User: The target is a bacterial acetyltransferase of the isoleucine patch superfamily: MNFKRKIFYLFYISLFRFTPEDYRPYSLFFPKVRNWLVKKFTNSCGKNIRVKHNADISPNIWIGKNSELGTRCMIHGNVHIGDNVIMGPDVKIYARNHKYERLDTPIREQGKHYLKTEIANDVWIGANSIITAGVKIGNHAIIGAGAVVTKDIPDFAIVGGVPAKIIKFRNE

The starting minibinder is: SNMTLDEKADRLIDLVLEGRPEEFRELAREFLLDFKEDEKAKAHYRVEFGLQFGQDFVDEVLG

Co-folded model of the target and the binder:
Amino acid sequence: MNFKRKIFYLFYISLFRFTPEDYRPYSLFFPKVRNWLVKKFTNSCGKNIRVKHNADISPNIWIGKNSELGTRCMIHGNVHIGDNVIMGPDVKIYARNHKYERLDTPIREQGKHYLKTEIANDVWIGANSIITAGVKIGNHAIIGAGAVVTKDIPDFAIVGGVPAKIIKFRNE
Amino acid sequence: SNMTLDEKADRLIDLVLEGRPEEFRELAREFLLDFKEDEKAKAHYRVEFGLQFGQDFVDEVLG
């Protein structure tokens, strides 16, 4: 990450991440500043993104146009978010796992798998849901609130539960 | 400090993520001092760090 991106990231994490939503009079410009900073420090950012209060994001992400980074979300690592994605509060998207395959060493000493987690276009990610590392979520999918997604989700699927299961398809 | 500006930026990021605000403030002072004689950078960072630490902090460091 180049020096300018580091400085934009620094101001986001140290101050503007925690600014309130625009529904209070003194906060009318804060969402615009949050959106602008995220455009400056991320790997790729489309037009008209919406960065909500306390979105905890790393610089190594891609965000498509008209997409939202939800209130108190956590999105760290190699995460690709397509166009027109909406999310409820407290969504977590992971892109790494601890290694655990060796039985002769503590898990904390085995390092991590760094994976690519993908969210395609026109996806609705319900509040409090968790997308585990390496999952691919198809276009037009709906992730129910509180779901824990552990496997790839096909296009148009509506899923829910822990672990998430397909409830039905939107195009049926 | 022996640190480059790039290294100071990395360390400042780490201090925020580690939740070490007093060390962050002290290194931010050193970071800003590197721009004291650079009017373009000074004007730019005066706004950004003024929002973070208040105008009195920035005036004390940058003049």

How does it sit on the target?

Reply: It covers a mostly hydrophobic, helical patch. On binder helix 1, L5, A9, L12, I13, V16 and L17 lie along target F3, K6, Y9, L10, I13 and S14, while D6 and D10 form salt bridges with target K6. From helix 2, F24 meets target L10, and F31 meets target F3 and I7. From helix 3, E48 and F49 rest against target F11, and Q52 against target S14. All structures and binding outcomes here are computed, not measured.

User: What does E48->H do?

Reply: This mutant is predicted to bind better. The glutamate touches only target F11, whereas histidine also reaches target L15. Binder F24 picks up target S14, although F49 loses target F11. A largely neutral ring probably suits these greasy neighbours better than a carboxylate. The mutant becomes the template, the design on which further substitutions are made.

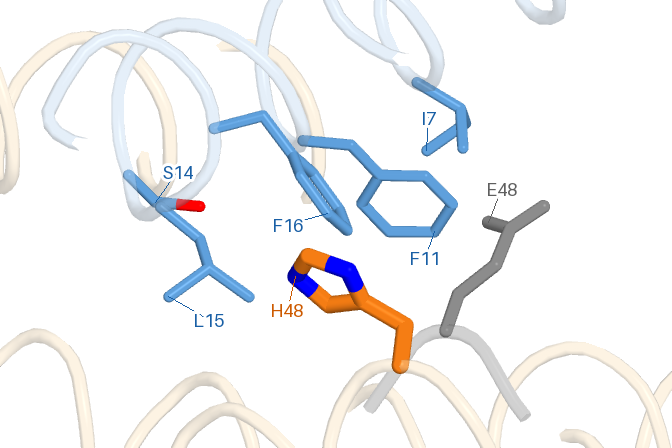
E48->H beside target F11 and L15, with the old side chain gray, the new one orange and target residues blue. In every panel, a dashed line is a polar contact in that particular model; only those that persist from model to model count as bonds in the text.

User: What about I13->K/F31->Y?

Reply: Predicted binding is far weaker, and the binder has no reliable placement. In the template, I13 lies against target K6, Y9 and L10, and F31 against target F3 and I7. A positive charge near target K6 or a buried hydroxyl could each be costly, but their effects cannot be separated.

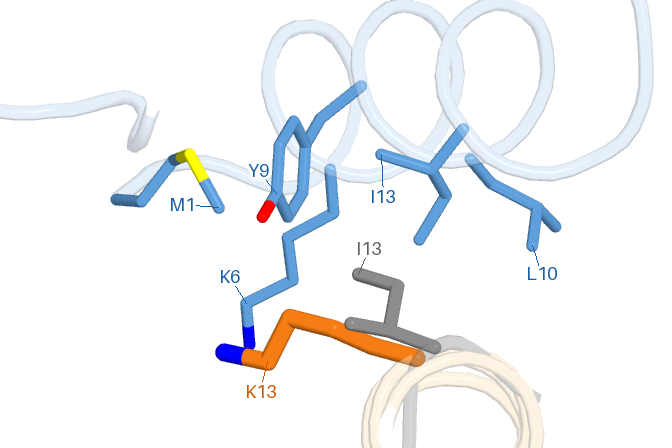
I13->K, overlaid on the template's pose, near target K6, Y9 and L10.

User: And A9->W?

Reply: It comes out far behind, with no dependable bound structure. Binder A9 tucks against target F3 and K6, where there is probably too little room for tryptophan.

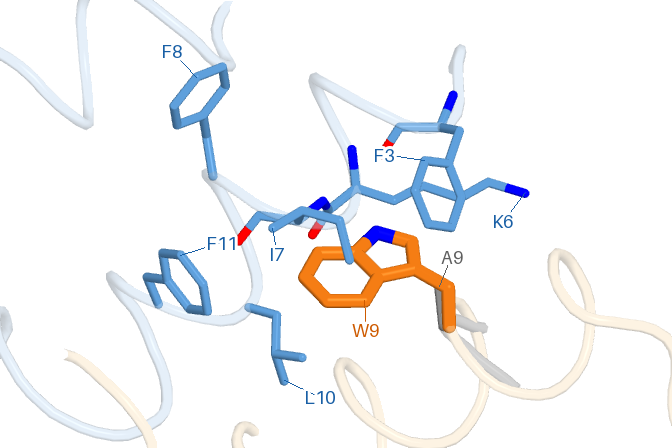
A9->W, overlaid on the template's pose, among target F3, K6, I7 and L10.

User: How does D10->G/L51->V fare?

Reply: The modelled interface deteriorates sharply. Glycine gives up the salt bridge and only grazes target K6, while valine on helix 3 still touches target L15, as leucine does. Binder F24 and Q52 also lose contacts with target S14. The missing charge and glycine's tendency to loosen helices are plausible causes, though valine may contribute.

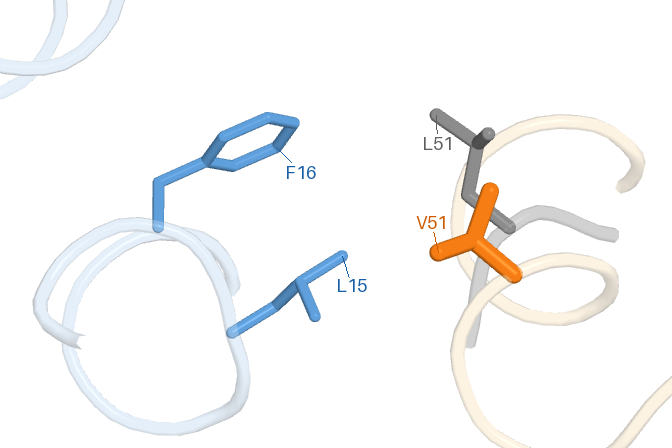
L51->V beside target L15 and F16.

User: What happens with F31->V?

Reply: It is predicted to bind far worse, and its position on the target becomes uncertain. Valine is hydrophobic too, but probably too short to span the gap from helix 2 to target F3 and I7.

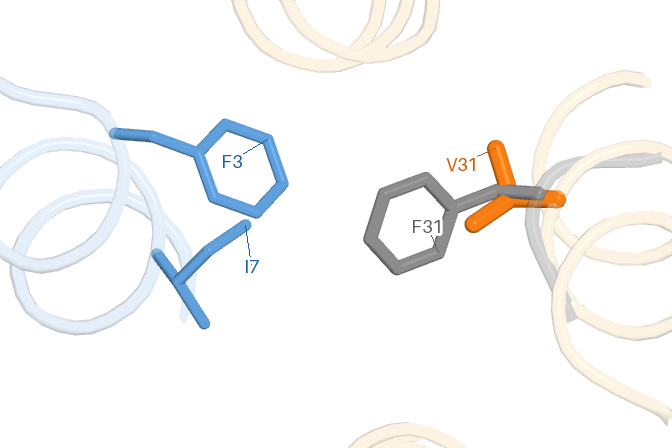
F31->V beside target F3 and I7.

User: And H48->D?

Reply: Predicted binding is much weaker, with no convincing docked arrangement. Aspartate replaces the ring lying against target F11 and L15 with a short, charged group, which is likely costly to take out of water.

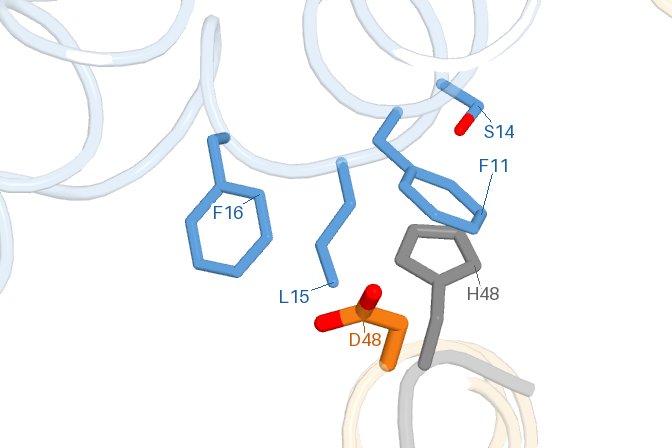
H48->D near target F11, S14 and L15.

User: What does D6->A do?

Reply: The mutant comes out behind in the prediction. The salt bridge to target K6 disappears, leaving alanine only brushing target F3 and K6, and binder A9 also loses that lysine. This suggests the charge pair helps seat helix 1.

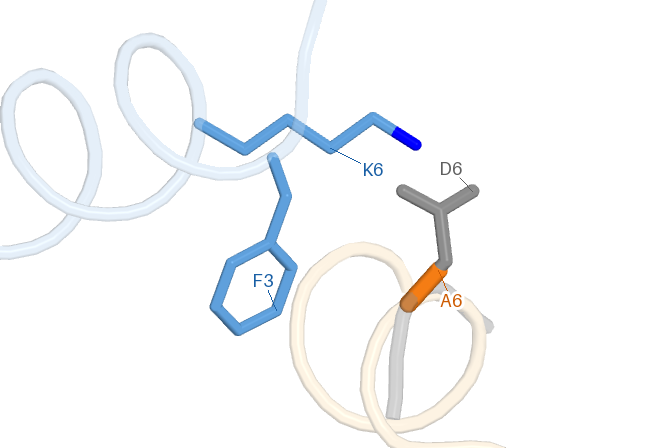
D6->A beside target F3 and K6.

User: How about H44->V?

Reply: The modelled interface improves. Binder H44, on helix 3, has no consistent partner, whereas valine settles against target F11, plausibly extending the hydrophobic cover. Binder H48 also gains target F16, though F24 and Q52 lose contacts with target S14. The template now carries V44 and H48.

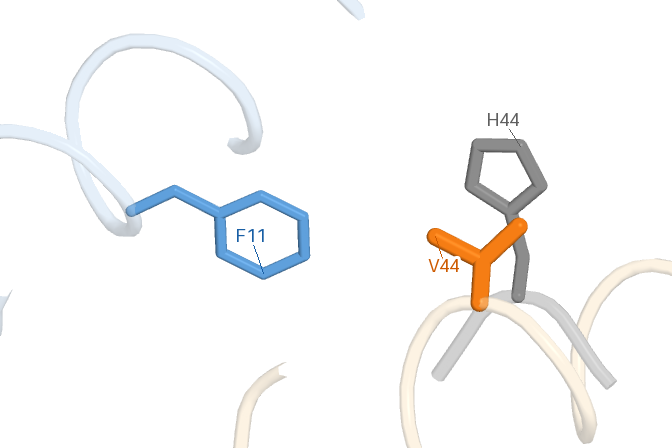
H44->V beside target F11.

User: What about V16->A/L17->R?

Reply: Predicted binding is essentially unchanged, so the template stays. Alanine keeps target S14 but loses target I13. Arginine retains leucine's contact with target I13, adds hydrogen bonds to target Y9 and H76, and forms a salt bridge with target D56, but sits near the target's own positive R17. Gains and costs may cancel.

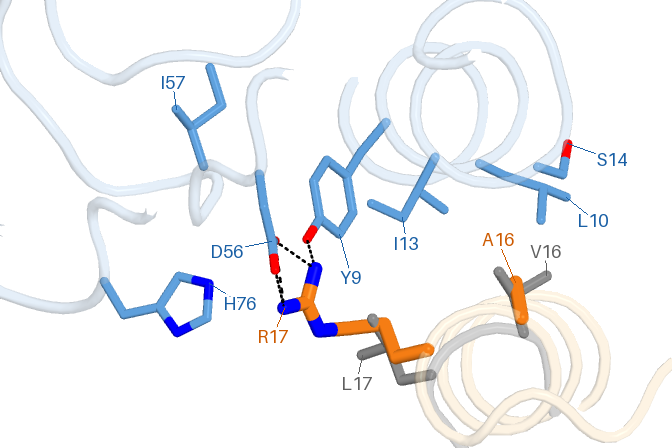
V16->A/L17->R among target Y9, I13, S14, D56 and H76.

User: And H48->E on this template?

Reply: It is predicted to bind worse. Glutamate keeps the contacts with target F11 and L15 and the hydrogen bond to target S14, but loses target F16. Once again, an acid seems less suitable here than a ring.

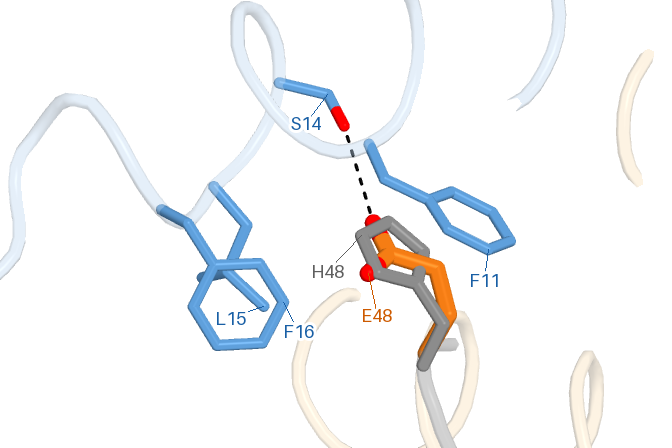
H48->E near target F11, S14, L15 and F16.

User: How does L51->W do?

Reply: It falls behind in the prediction. Leucine touches target L15, while tryptophan reaches target F16 and F30 as well. These contacts do not explain the decline.

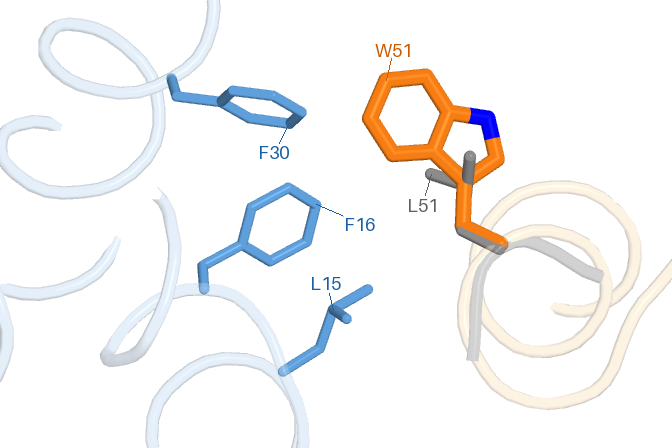
L51->W beside target L15, F16 and F30.

User: What happens with L12->R/F31->K?

Reply: The modelled interface deteriorates severely, leaving no trustworthy pose. Binder L12 ordinarily covers target L10, and F31 covers target F3 and I7. Both substitutions put charge against nonpolar surface, so either or both could be responsible.

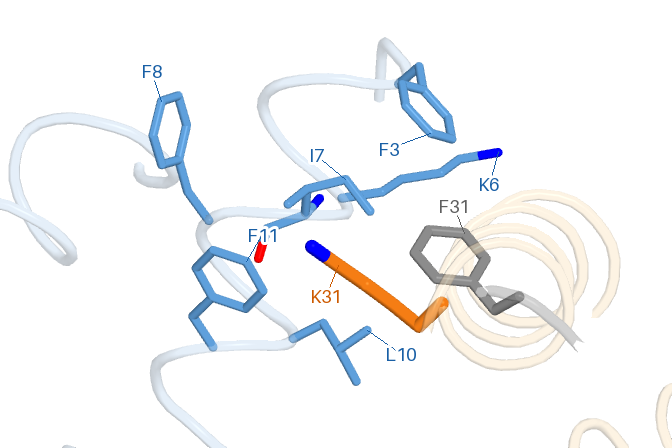
F31->K, overlaid on the template's pose, near target F3 and I7.

User: And A9->I/Q52->H?

Reply: Predicted binding is weaker. Isoleucine adds target I7 and L10 to alanine's contacts. Where glutamine only skims target S14 and L15, histidine rests on that serine and hydrogen-bonds to its backbone. However, binder D6 loses packing against target K6, and H48 loses target F16. Extra bulk may shift the binder, but neither substitution can be singled out.

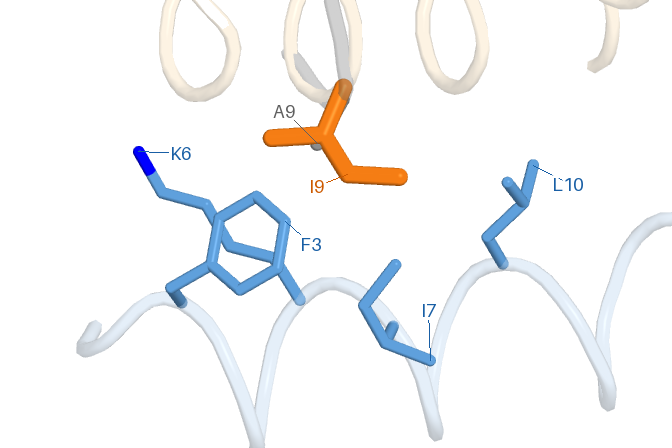
A9->I among target F3, K6, I7 and L10.

User: What about L12->F?

Reply: This mutant is predicted to bind far worse and cannot be placed with confidence. Leucine fits against target L10, in a space that may not accept a larger, rigid ring.

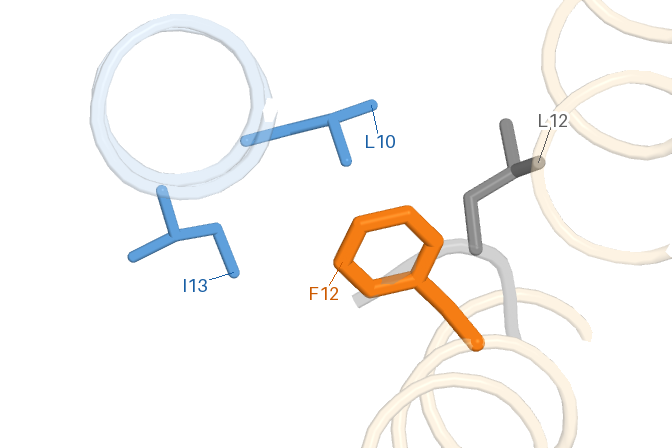
L12->F, overlaid on the template's pose, near target L10 and I13.

User: What does H48->Y/L62->F do?

Reply: It comes out ahead in the prediction, and both substitutions join the template. Tyrosine keeps target F11, L15 and the S14 hydrogen bond, but loses target F16. Binder F24 regains target S14, while Y45 loses target I7. Position 62, on helix 4, has no stable target contact before or after. Tyrosine's larger ring may suit the patch, but an indirect effect of F62 remains possible.

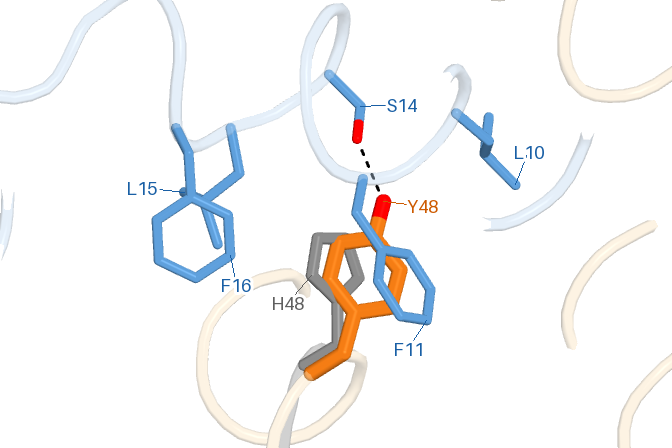
H48->Y near target F11, S14 and L15.

User: How about Y48->A?

Reply: Predicted binding is far weaker. Alanine still touches target F11 but loses target L15 and the S14 hydrogen bond, and binder F24 and V44 lose target S14 and F11, respectively. New contacts from binder F49 to target F11 and Q52 to target S14 apparently cannot replace the ring.

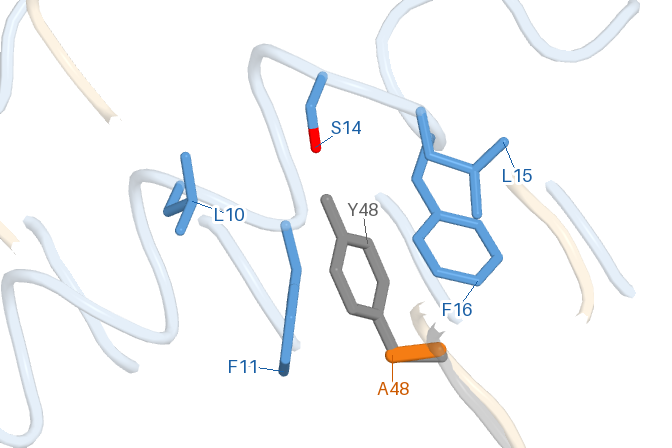
Y48->A near target F11, S14 and L15.

User: And I13->M?

Reply: The modelled interface deteriorates greatly. Methionine keeps target K6, Y9 and L10 and adds target M1, while binder F24 loses target S14. The contacts hardly explain so large a drop, though isoleucine's stiffer, branched shape may matter.

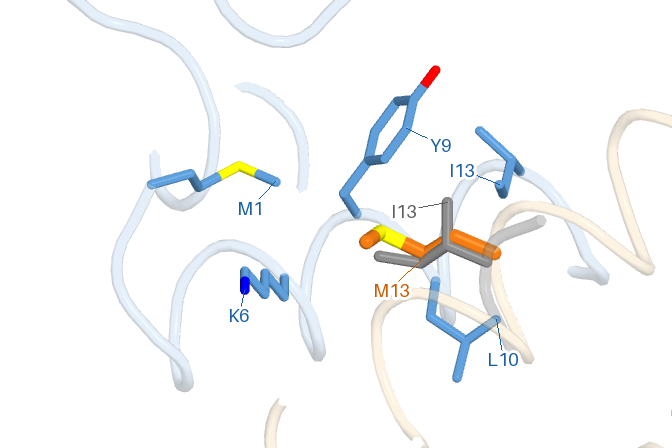
I13->M among target M1, K6, Y9 and L10.

User: Which design is best overall, and what does this target want?

Reply: The best carries H44->V/E48->Y/L62->F and is predicted to bind far better than the start: SNMTLDEKADRLIDLVLEGRPEEFRELAREFLLDFKEDEKAKAVYRVYFGLQFGQDFVDEVFG

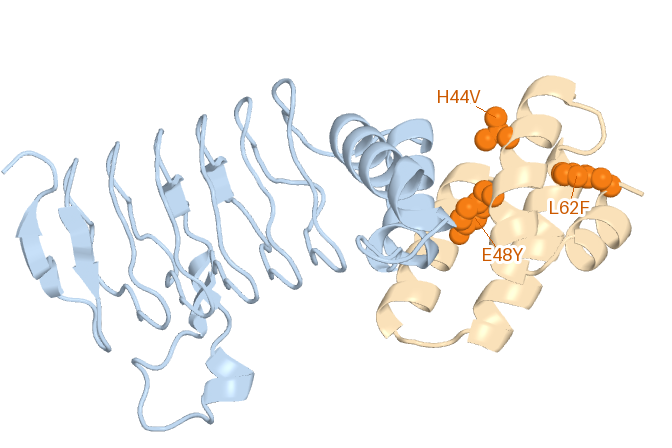
The final complex, with the target pale blue, the binder pale orange and H44->V/E48->Y/L62->F as orange spheres.

The predictions favor a closely fitted hydrophobic face over target F3, I7, L10, F11 and L15. On binder helices 1 and 2, that means a small A9, aliphatic L12 and I13, and aromatic F31, with acidic D6 and D10 pairing with target K6. On helix 3, they favor a compact, nonpolar V44 against target F11, leucine at 51, and a ring at 48 that covers target F11 and L15 while hydrogen-bonding to target S14.

Binder positions 16 and 17 tolerate at least one paired change. Elsewhere, the predictions argue against putting charge on the hydrophobic face, removing the acids beside target K6, shrinking binder positions 31 or 48, and enlarging 9, 12 or 51.